# A nanobody against elephant chromosome 7 open reading frame 50

The surface covered by this nanobody was a set of helical faces and neighboring loops on chromosome 7 open reading frame 50 from Elephantidae. The helices displayed leucines and alanines among basic side chains, while the loops carried several aspartates. Nothing was measured in the lab: the structures were predicted, and each effect was judged from a computed score for the interface.

Target sequence: APSLSPGEQRTLERKLKKERKKEEKQRLREAGSQPAPQTPATPTPVPSGATLALDYLCSWAQKHQDWKFQKTRQTWLLVNMYDSDKVPDEHFPTLLAYLEGLKGQARELTVQKAEARMQALDEAGAGNPDPLLLGQVQRVRQVLQLLS

Starting nanobody: QVQLVESGGGVVQPGRSLRLSCAASGSISNIEVIGWYRQAPGKQRELVASILVSSGRTNYADSVKGRFTISRDNSKNTMYLQMNSLKPEDTAVYYCYALEFDDSLSRLVKFGKYWGQGTQVTVSS

Numbering runs sequentially along each chain, without an antibody scheme, and residues belong to the nanobody unless assigned to the target. Each mutant was built on and compared with the template, the best design up to that point.

At the start, CDR3 lay along the target helix bearing Lys113, Ala116, Arg117 and Ala120, and Glu32 of CDR1 formed a salt bridge with that arginine. CDR2 reached from target Asp83 and Asp85 across to target Asp130, Pro131 and Leu132.

## The CDR2 edge and the helix beneath CDR3

The first mutant, Asn59 to Glu with Lys110 to Arg, left predicted affinity essentially unchanged. Glu59 rested against target Pro131 and Leu132 as the asparagine had, and neither basic residue at 110 held a steady contact. The pose shifted, trading some peripheral contacts for others, and the starting design remained the template.

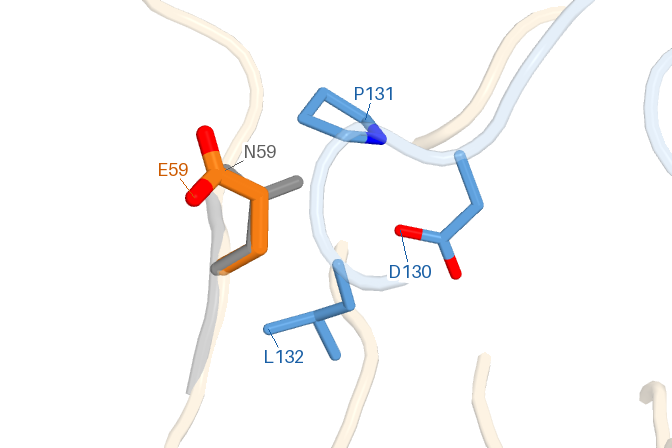
Asn59 to Glu near target Asp130, Pro131 and Leu132, with the old side chain gray, the new one orange and target residues blue. Dashes in these pictures mark polar contacts in a single prediction; a bond that most other predictions lack is treated as absent in the text.

Asp103 to Asn together with Val109 to Phe was predicted to stabilize the complex. Asn103 kept a hydrogen bond to target Arg117 but gave up the aspartate's salt bridge and its contacts with target Lys113. Where valine had covered target Lys113 and Ala116, the larger ring also reached target Leu109 and Gln112. In the shifted pose, Phe101 gained target Leu121 and Leu105 met target Thr75 and Val79. Broader nonpolar burial may have outweighed the lost charge pair, though neither swap was tested alone. This mutant became the template.

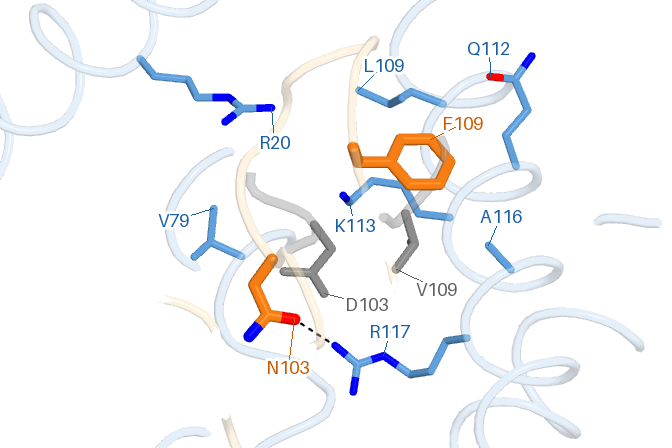
Val109 to Phe and Asp103 to Asn beside target Leu109, Gln112, Lys113, Ala116 and Arg117.

Thr58 to Asp with Leu105 to Lys was strongly disfavored by the calculation. No reliable pose emerged, so only the old contacts offered clues. Thr58 had grazed target Leu132, and Leu105 had lain against target Thr75 and Val79. A lysine could be unwelcome on that uncharged patch near target Lys113, but the new aspartate could equally have been responsible.

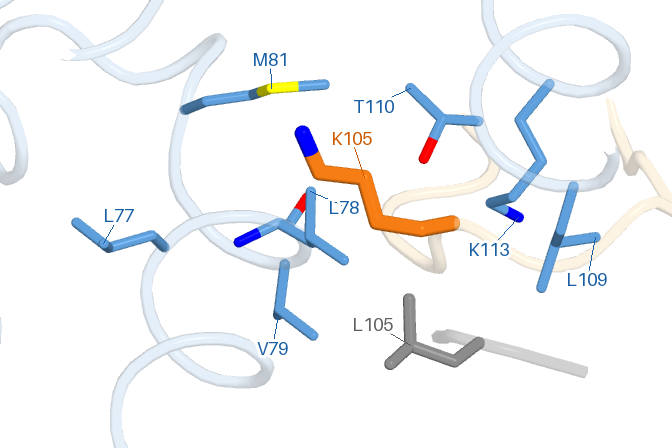
Leu105 to Lys, overlaid on the template's pose near target Leu78, Val79, Leu109 and Lys113.

Predicted affinity was far lower for the combination of Val33 to Glu, Ser54 to Lys and Arg57 to Leu. The nanobody could not be placed with confidence. In the template, Val33 touched target Leu133, Ser54 brushed target Asp83, and Arg57 paired with target Asp85. Leucine could not keep that salt bridge, and Glu33 would have brought an acid close to target Asp130, both plausible penalties.

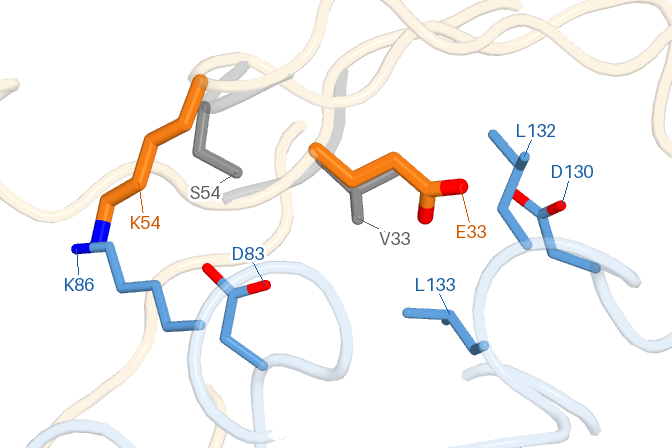
Ser54 to Lys and Val33 to Glu, overlaid on the template's pose near target Asp83, Lys86, Asp130 and Leu133.

Phe109 to Arg with Phe111 to Met was inferior by the score. Arg109 made no lasting contact, abandoning the ring's footprint from target Leu109 to Ala116. Met111 stayed on the helix, covering target Ala116, Arg117 and Ala120 where phenylalanine had covered target Lys113, Ala116 and Arg117. The loss at 109 looked the likelier cause, since a cation is a poor partner for an already basic helix.

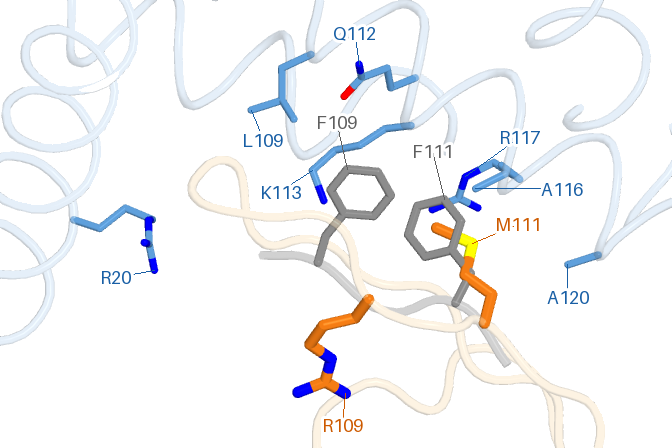
Phe111 to Met and Phe109 to Arg along target Leu109, Gln112, Lys113, Ala116, Arg117 and Ala120.

## CDR1 and the tip of CDR3

The calculation favored the next mutant, which combined Val33 to Tyr, Ser106 to Glu and Phe111 to Ala. Tyr33 retained the valine's contact with target Leu133 while also lying against target Asp130 and hydrogen bonding to it. Asn59 gained a hydrogen bond to the same aspartate. Glu106 had no steady partner, where serine had skimmed target Leu109, and Ala111 kept only target Ala116. The richer network around the aspartate was an attractive explanation, although reduced bulk at 111 might also have helped. All three swaps passed into the new template.

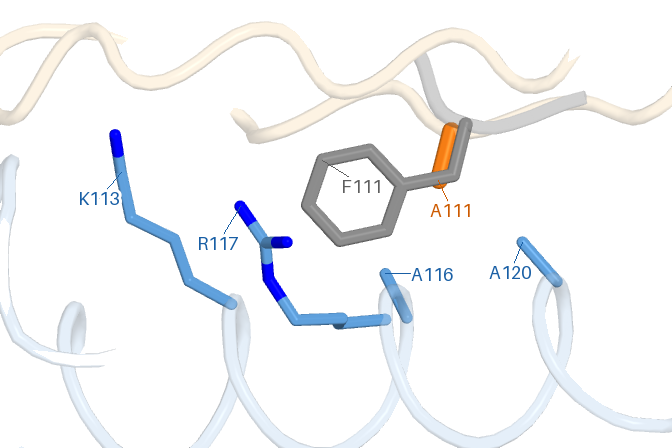
Phe111 to Ala facing target Lys113, Ala116, Arg117 and Ala120.

Asn30 to Ser, Val53 to Ser and Leu105 to Gly together made no appreciable difference to the score. Positions 30 and 53 lacked steady contacts before and after. Leu105 had spanned target Thr75, Leu78, Val79 and Lys113, whereas glycine only grazed the lysine, and Asn103 lost its hydrogen bond to target Arg117. The contacts did not explain why this cost so little. The template stood.

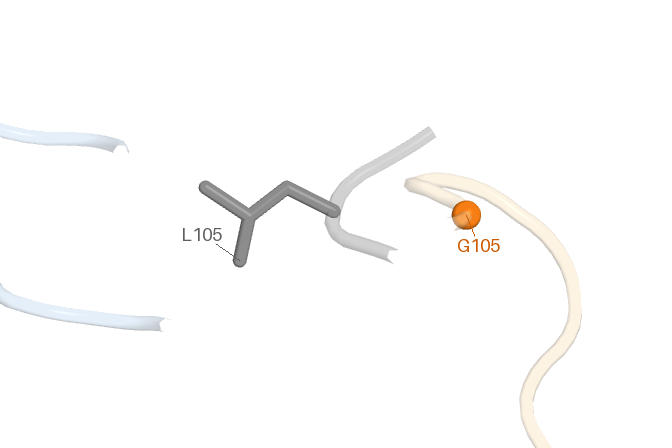
Leu105 to Gly, with no target residue near enough to be drawn.

Tyr33 to Phe with Thr58 to Ile was predicted to destabilize the complex. Phe33 still lay against target Asp130 and Leu133 but had no hydroxyl to donate a hydrogen bond. Ile58 made only the glancing contact with target Leu132 that threonine had, and Ser55 sat less snugly against target Asp85. This suggested that the tyrosine hydroxyl mattered, with the caveat that the swap at 58 came along.

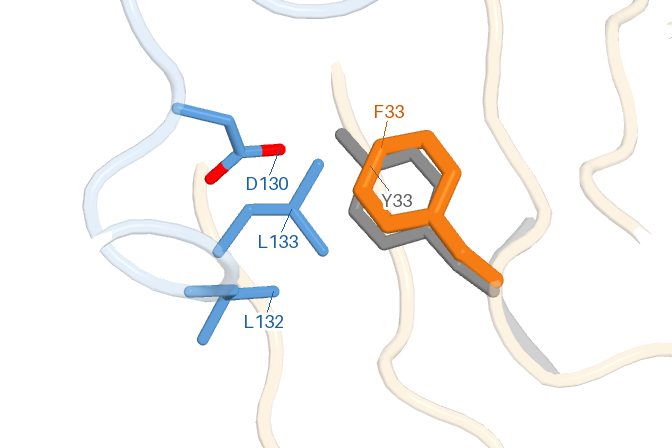
Tyr33 to Phe beside target Asp130, Leu132 and Leu133.

With just Asn30 to Ser and Leu105 to Gly, predicted affinity was about level with the template's. Position 30 again had no steady partner, and glycine again surrendered the patch around target Val79. Ser55 and Arg57 also lost some close contact with target Asp85. The leucine's packing appeared dispensable, but the template was kept.

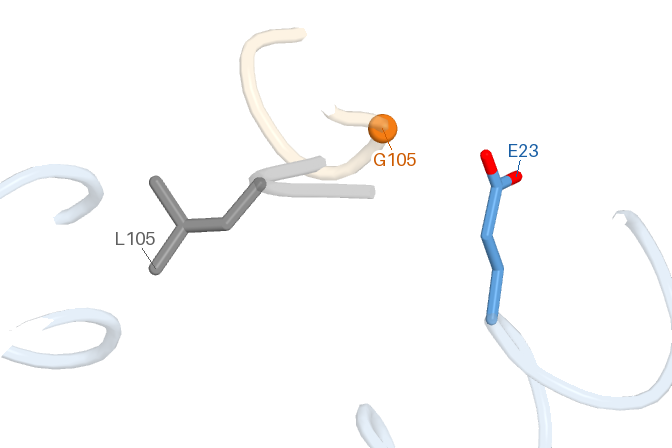
Leu105 to Gly, with target Glu23 nearby.

Pairing Leu105 to Gly with Leu108 to Phe was neither favored nor disfavored. Leu108 had brushed target Gln112, and the phenylalanine merely brushed target Lys113 instead, as did Gly105. The hydrogen bonds from Asn103 to target Arg117 and from the Ser104 backbone to target Lys113 disappeared. The tip of CDR3 thus seemed able to loosen without penalty, and neither swap was adopted.

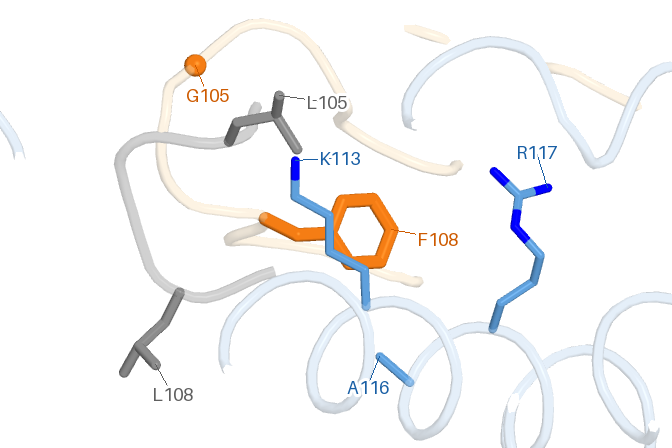
Leu105 to Gly and Leu108 to Phe near target Lys113, Ala116 and Arg117.

Glu32 to Asp, Tyr33 to Gly and Arg107 to Gly gave lower predicted affinity. The shorter acid preserved the salt bridge to target Arg117, and Arg107 had only faint contacts with target Leu109 and Lys113 to lose. Gly33, however, no longer engaged target Asp130 or Leu133, and Asn59 lost its bond to that aspartate. Removing the tyrosine was the most plausible cause.

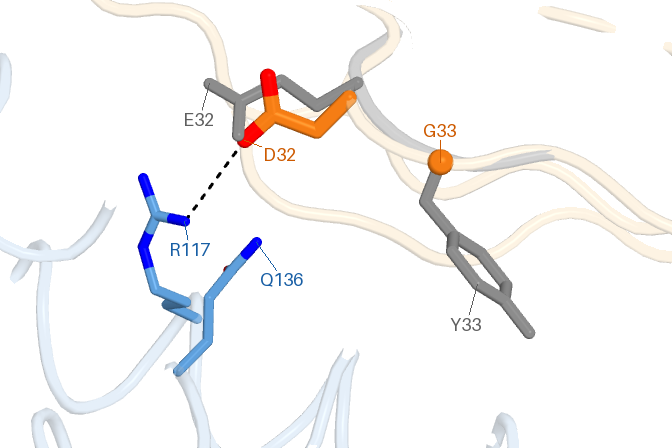
Glu32 to Asp and Tyr33 to Gly, with target Arg117 and Gln136.

## The CDR3 flanks and the acidic loops

A mutant carrying Tyr33 to Gln, Phe101 to Asp and Ala111 to Leu was far inferior by the score. Gln33 still hydrogen bonded to target Asp130 and touched target Leu133, but no longer rested against the aspartate. Asp101 formed a salt bridge with target Arg117 in place of the ring's cover over target Arg117, Ala120 and Leu121. Leu111 touched target Arg117 and Ala120 instead of Ala116, and the pose shifted. A new charge pair apparently could not offset the lost aromatic surfaces and the accompanying rearrangement.

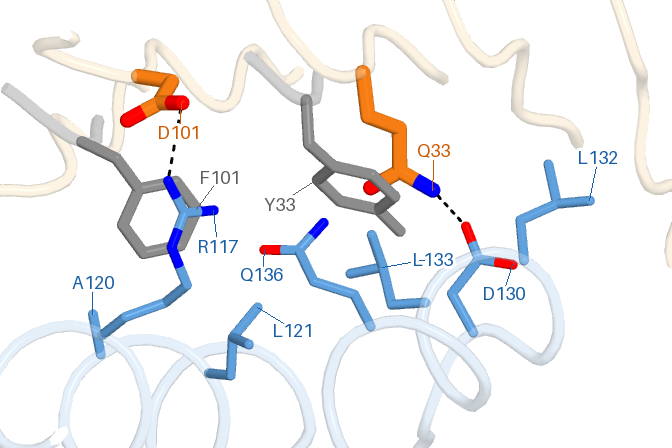
Tyr33 to Gln and Phe101 to Asp among target Arg117, Ala120, Leu121, Asp130 and Leu133.

The calculation disfavored Leu52 to Tyr combined with Ser55 to Leu and Leu105 to Ala. Tyr52 left the leucine's partner, target Leu132, to touch target Asp83 and hydrogen bond with target Gln136. Leu55 remained against target Asp85 without the serine's hydrogen bond, and Ala105 retained only target Thr75. Because glycine had been tolerated at 105, the CDR2 swaps were the stronger suspects.

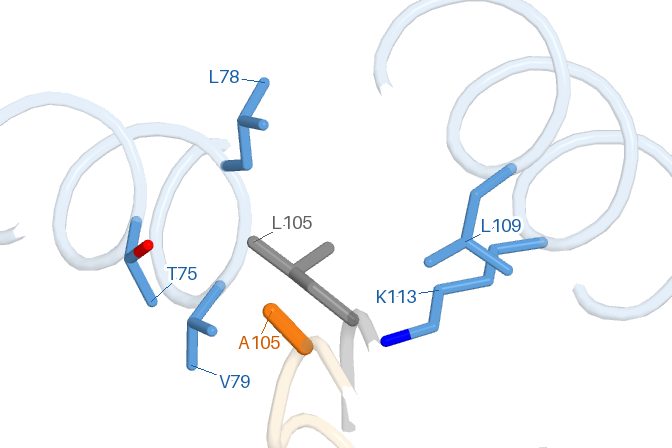
Leu105 to Ala facing target Thr75, Leu78, Val79 and Lys113.

Predicted affinity also fell with Phe101 to Ile and Gly112 to Thr. Isoleucine reached target Arg117 but missed target Ala120 and Leu121, while position 112 had no steady contact in either form. Farther away, Leu52 slipped off target Leu132 and Ser55 off target Asp85. Hydrophobicity alone seemed insufficient at 101, although replacing a glycine could also have disturbed the loop.

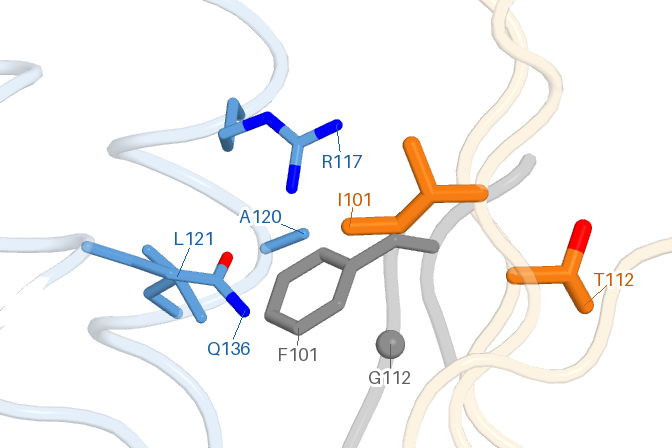
Phe101 to Ile and Gly112 to Thr near target Arg117, Ala120, Leu121 and Gln136.

Tyr33 to Ile, Ser104 to Val and Phe109 to Leu were together predicted to destabilize the complex. Ile33 touched target Leu132 and Leu133 but lost target Asp130 entirely. Val104 kept the backbone hydrogen bond to target Lys113, and the new leucine at 109 retained target Lys113 and Ala116 while adding target Arg117. With those CDR3 contacts preserved, suspicion again fell on the missing tyrosine.

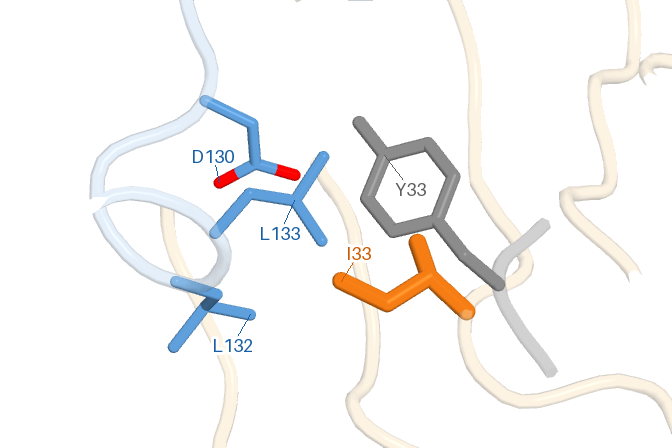
Tyr33 to Ile beside target Asp130, Leu132 and Leu133.

Ser50 to Phe with Arg57 to Lys lowered predicted affinity sharply. The modelling found no dependable pose. Ser50 had hydrogen bonded to target Asp130, and a phenyl ring would both remove that donor and probably crowd the site. Lysine kept the charge with which Arg57 had engaged target Asp85, but lacked its reach and flat guanidinium group. Either swap could have been to blame.

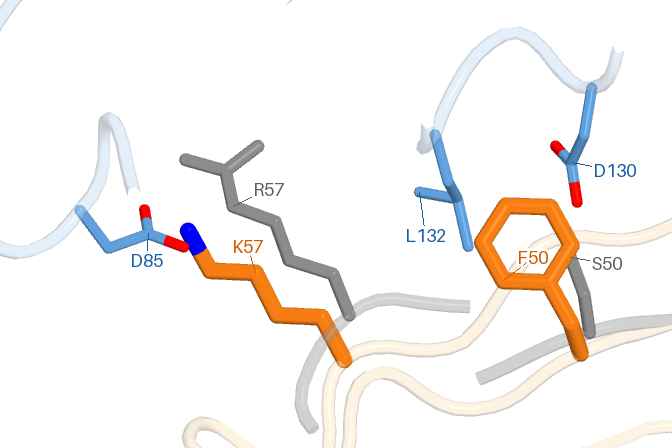
Arg57 to Lys and Ser50 to Phe, overlaid on the template's pose near target Asp85, Asp130 and Leu132.

Ser55 to Glu with Glu106 to Gln was heavily disfavored. Glu55 still touched target Asp85, but replaced the serine's hydrogen bond with a negative charge close to target Asp83 and Asp85. The pose shifted and Arg57 lay less closely against target Asp85. Gln106 only skimmed target Lys17, where glutamate had had no steady partner, so repulsion at 55 was the natural reading.

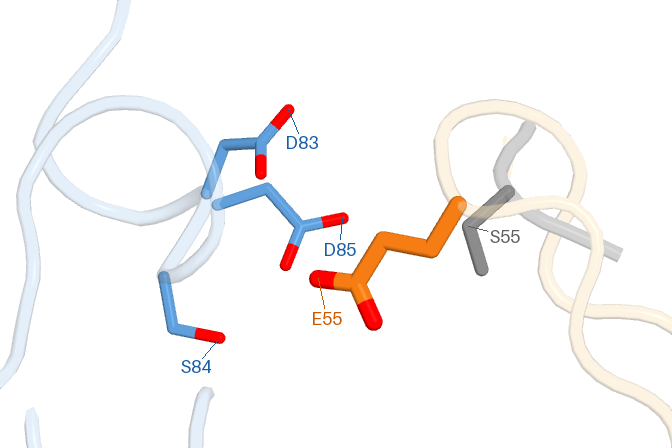
Ser55 to Glu against target Asp83, Ser84 and Asp85.

## The interface as a whole

The best design carried Val33 to Tyr, Asp103 to Asn, Ser106 to Glu, Val109 to Phe and Phe111 to Ala. It was far superior to the start by the score, although its predicted interface was only moderately confident.

Best nanobody: QVQLVESGGGVVQPGRSLRLSCAASGSISNIEYIGWYRQAPGKQRELVASILVSSGRTNYADSVKGRFTISRDNSKNTMYLQMNSLKPEDTAVYYCYALEFDNSLERLFKAGKYWGQGTQVTVSS

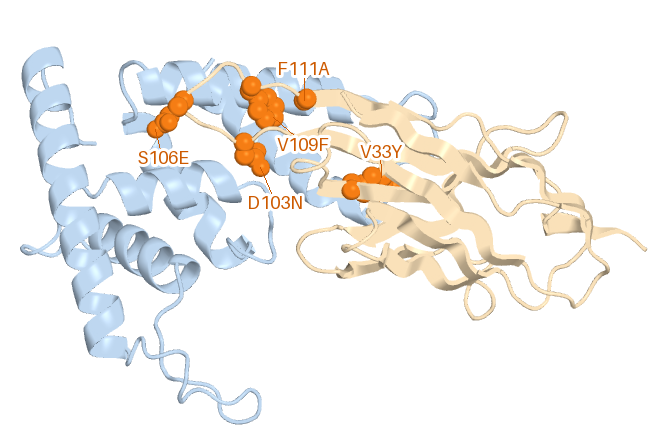
The whole complex, with the target pale blue, the nanobody pale orange and side chains that differ from the start as orange spheres.

Since every mutant combined swaps, preferences at single positions remained inferences. On the basic helix, the predictions favored aromatic cover: Phe101 over target Arg117, Ala120 and Leu121, and Phe109 over target Lys113 and Ala116. A small residue sufficed at 111, and Glu32 supplied a countercharge to target Arg117. The contacts of Asn103 and Leu105 appeared optional.

Around target Asp130, the predictions favored hydrogen bond donors, namely Tyr33, whose ring also met target Leu133, and the small Ser50, with Leu52 covering target Leu132 alongside. At target Asp85 they favored a small polar residue at 55 and arginine at 57. The features to avoid, each seen in disfavored mutants, were acids facing the target's aspartates, positive charge at 105 or 109, bulk at 50, and loss of the tyrosine at 33 or the aromatic ring at 101.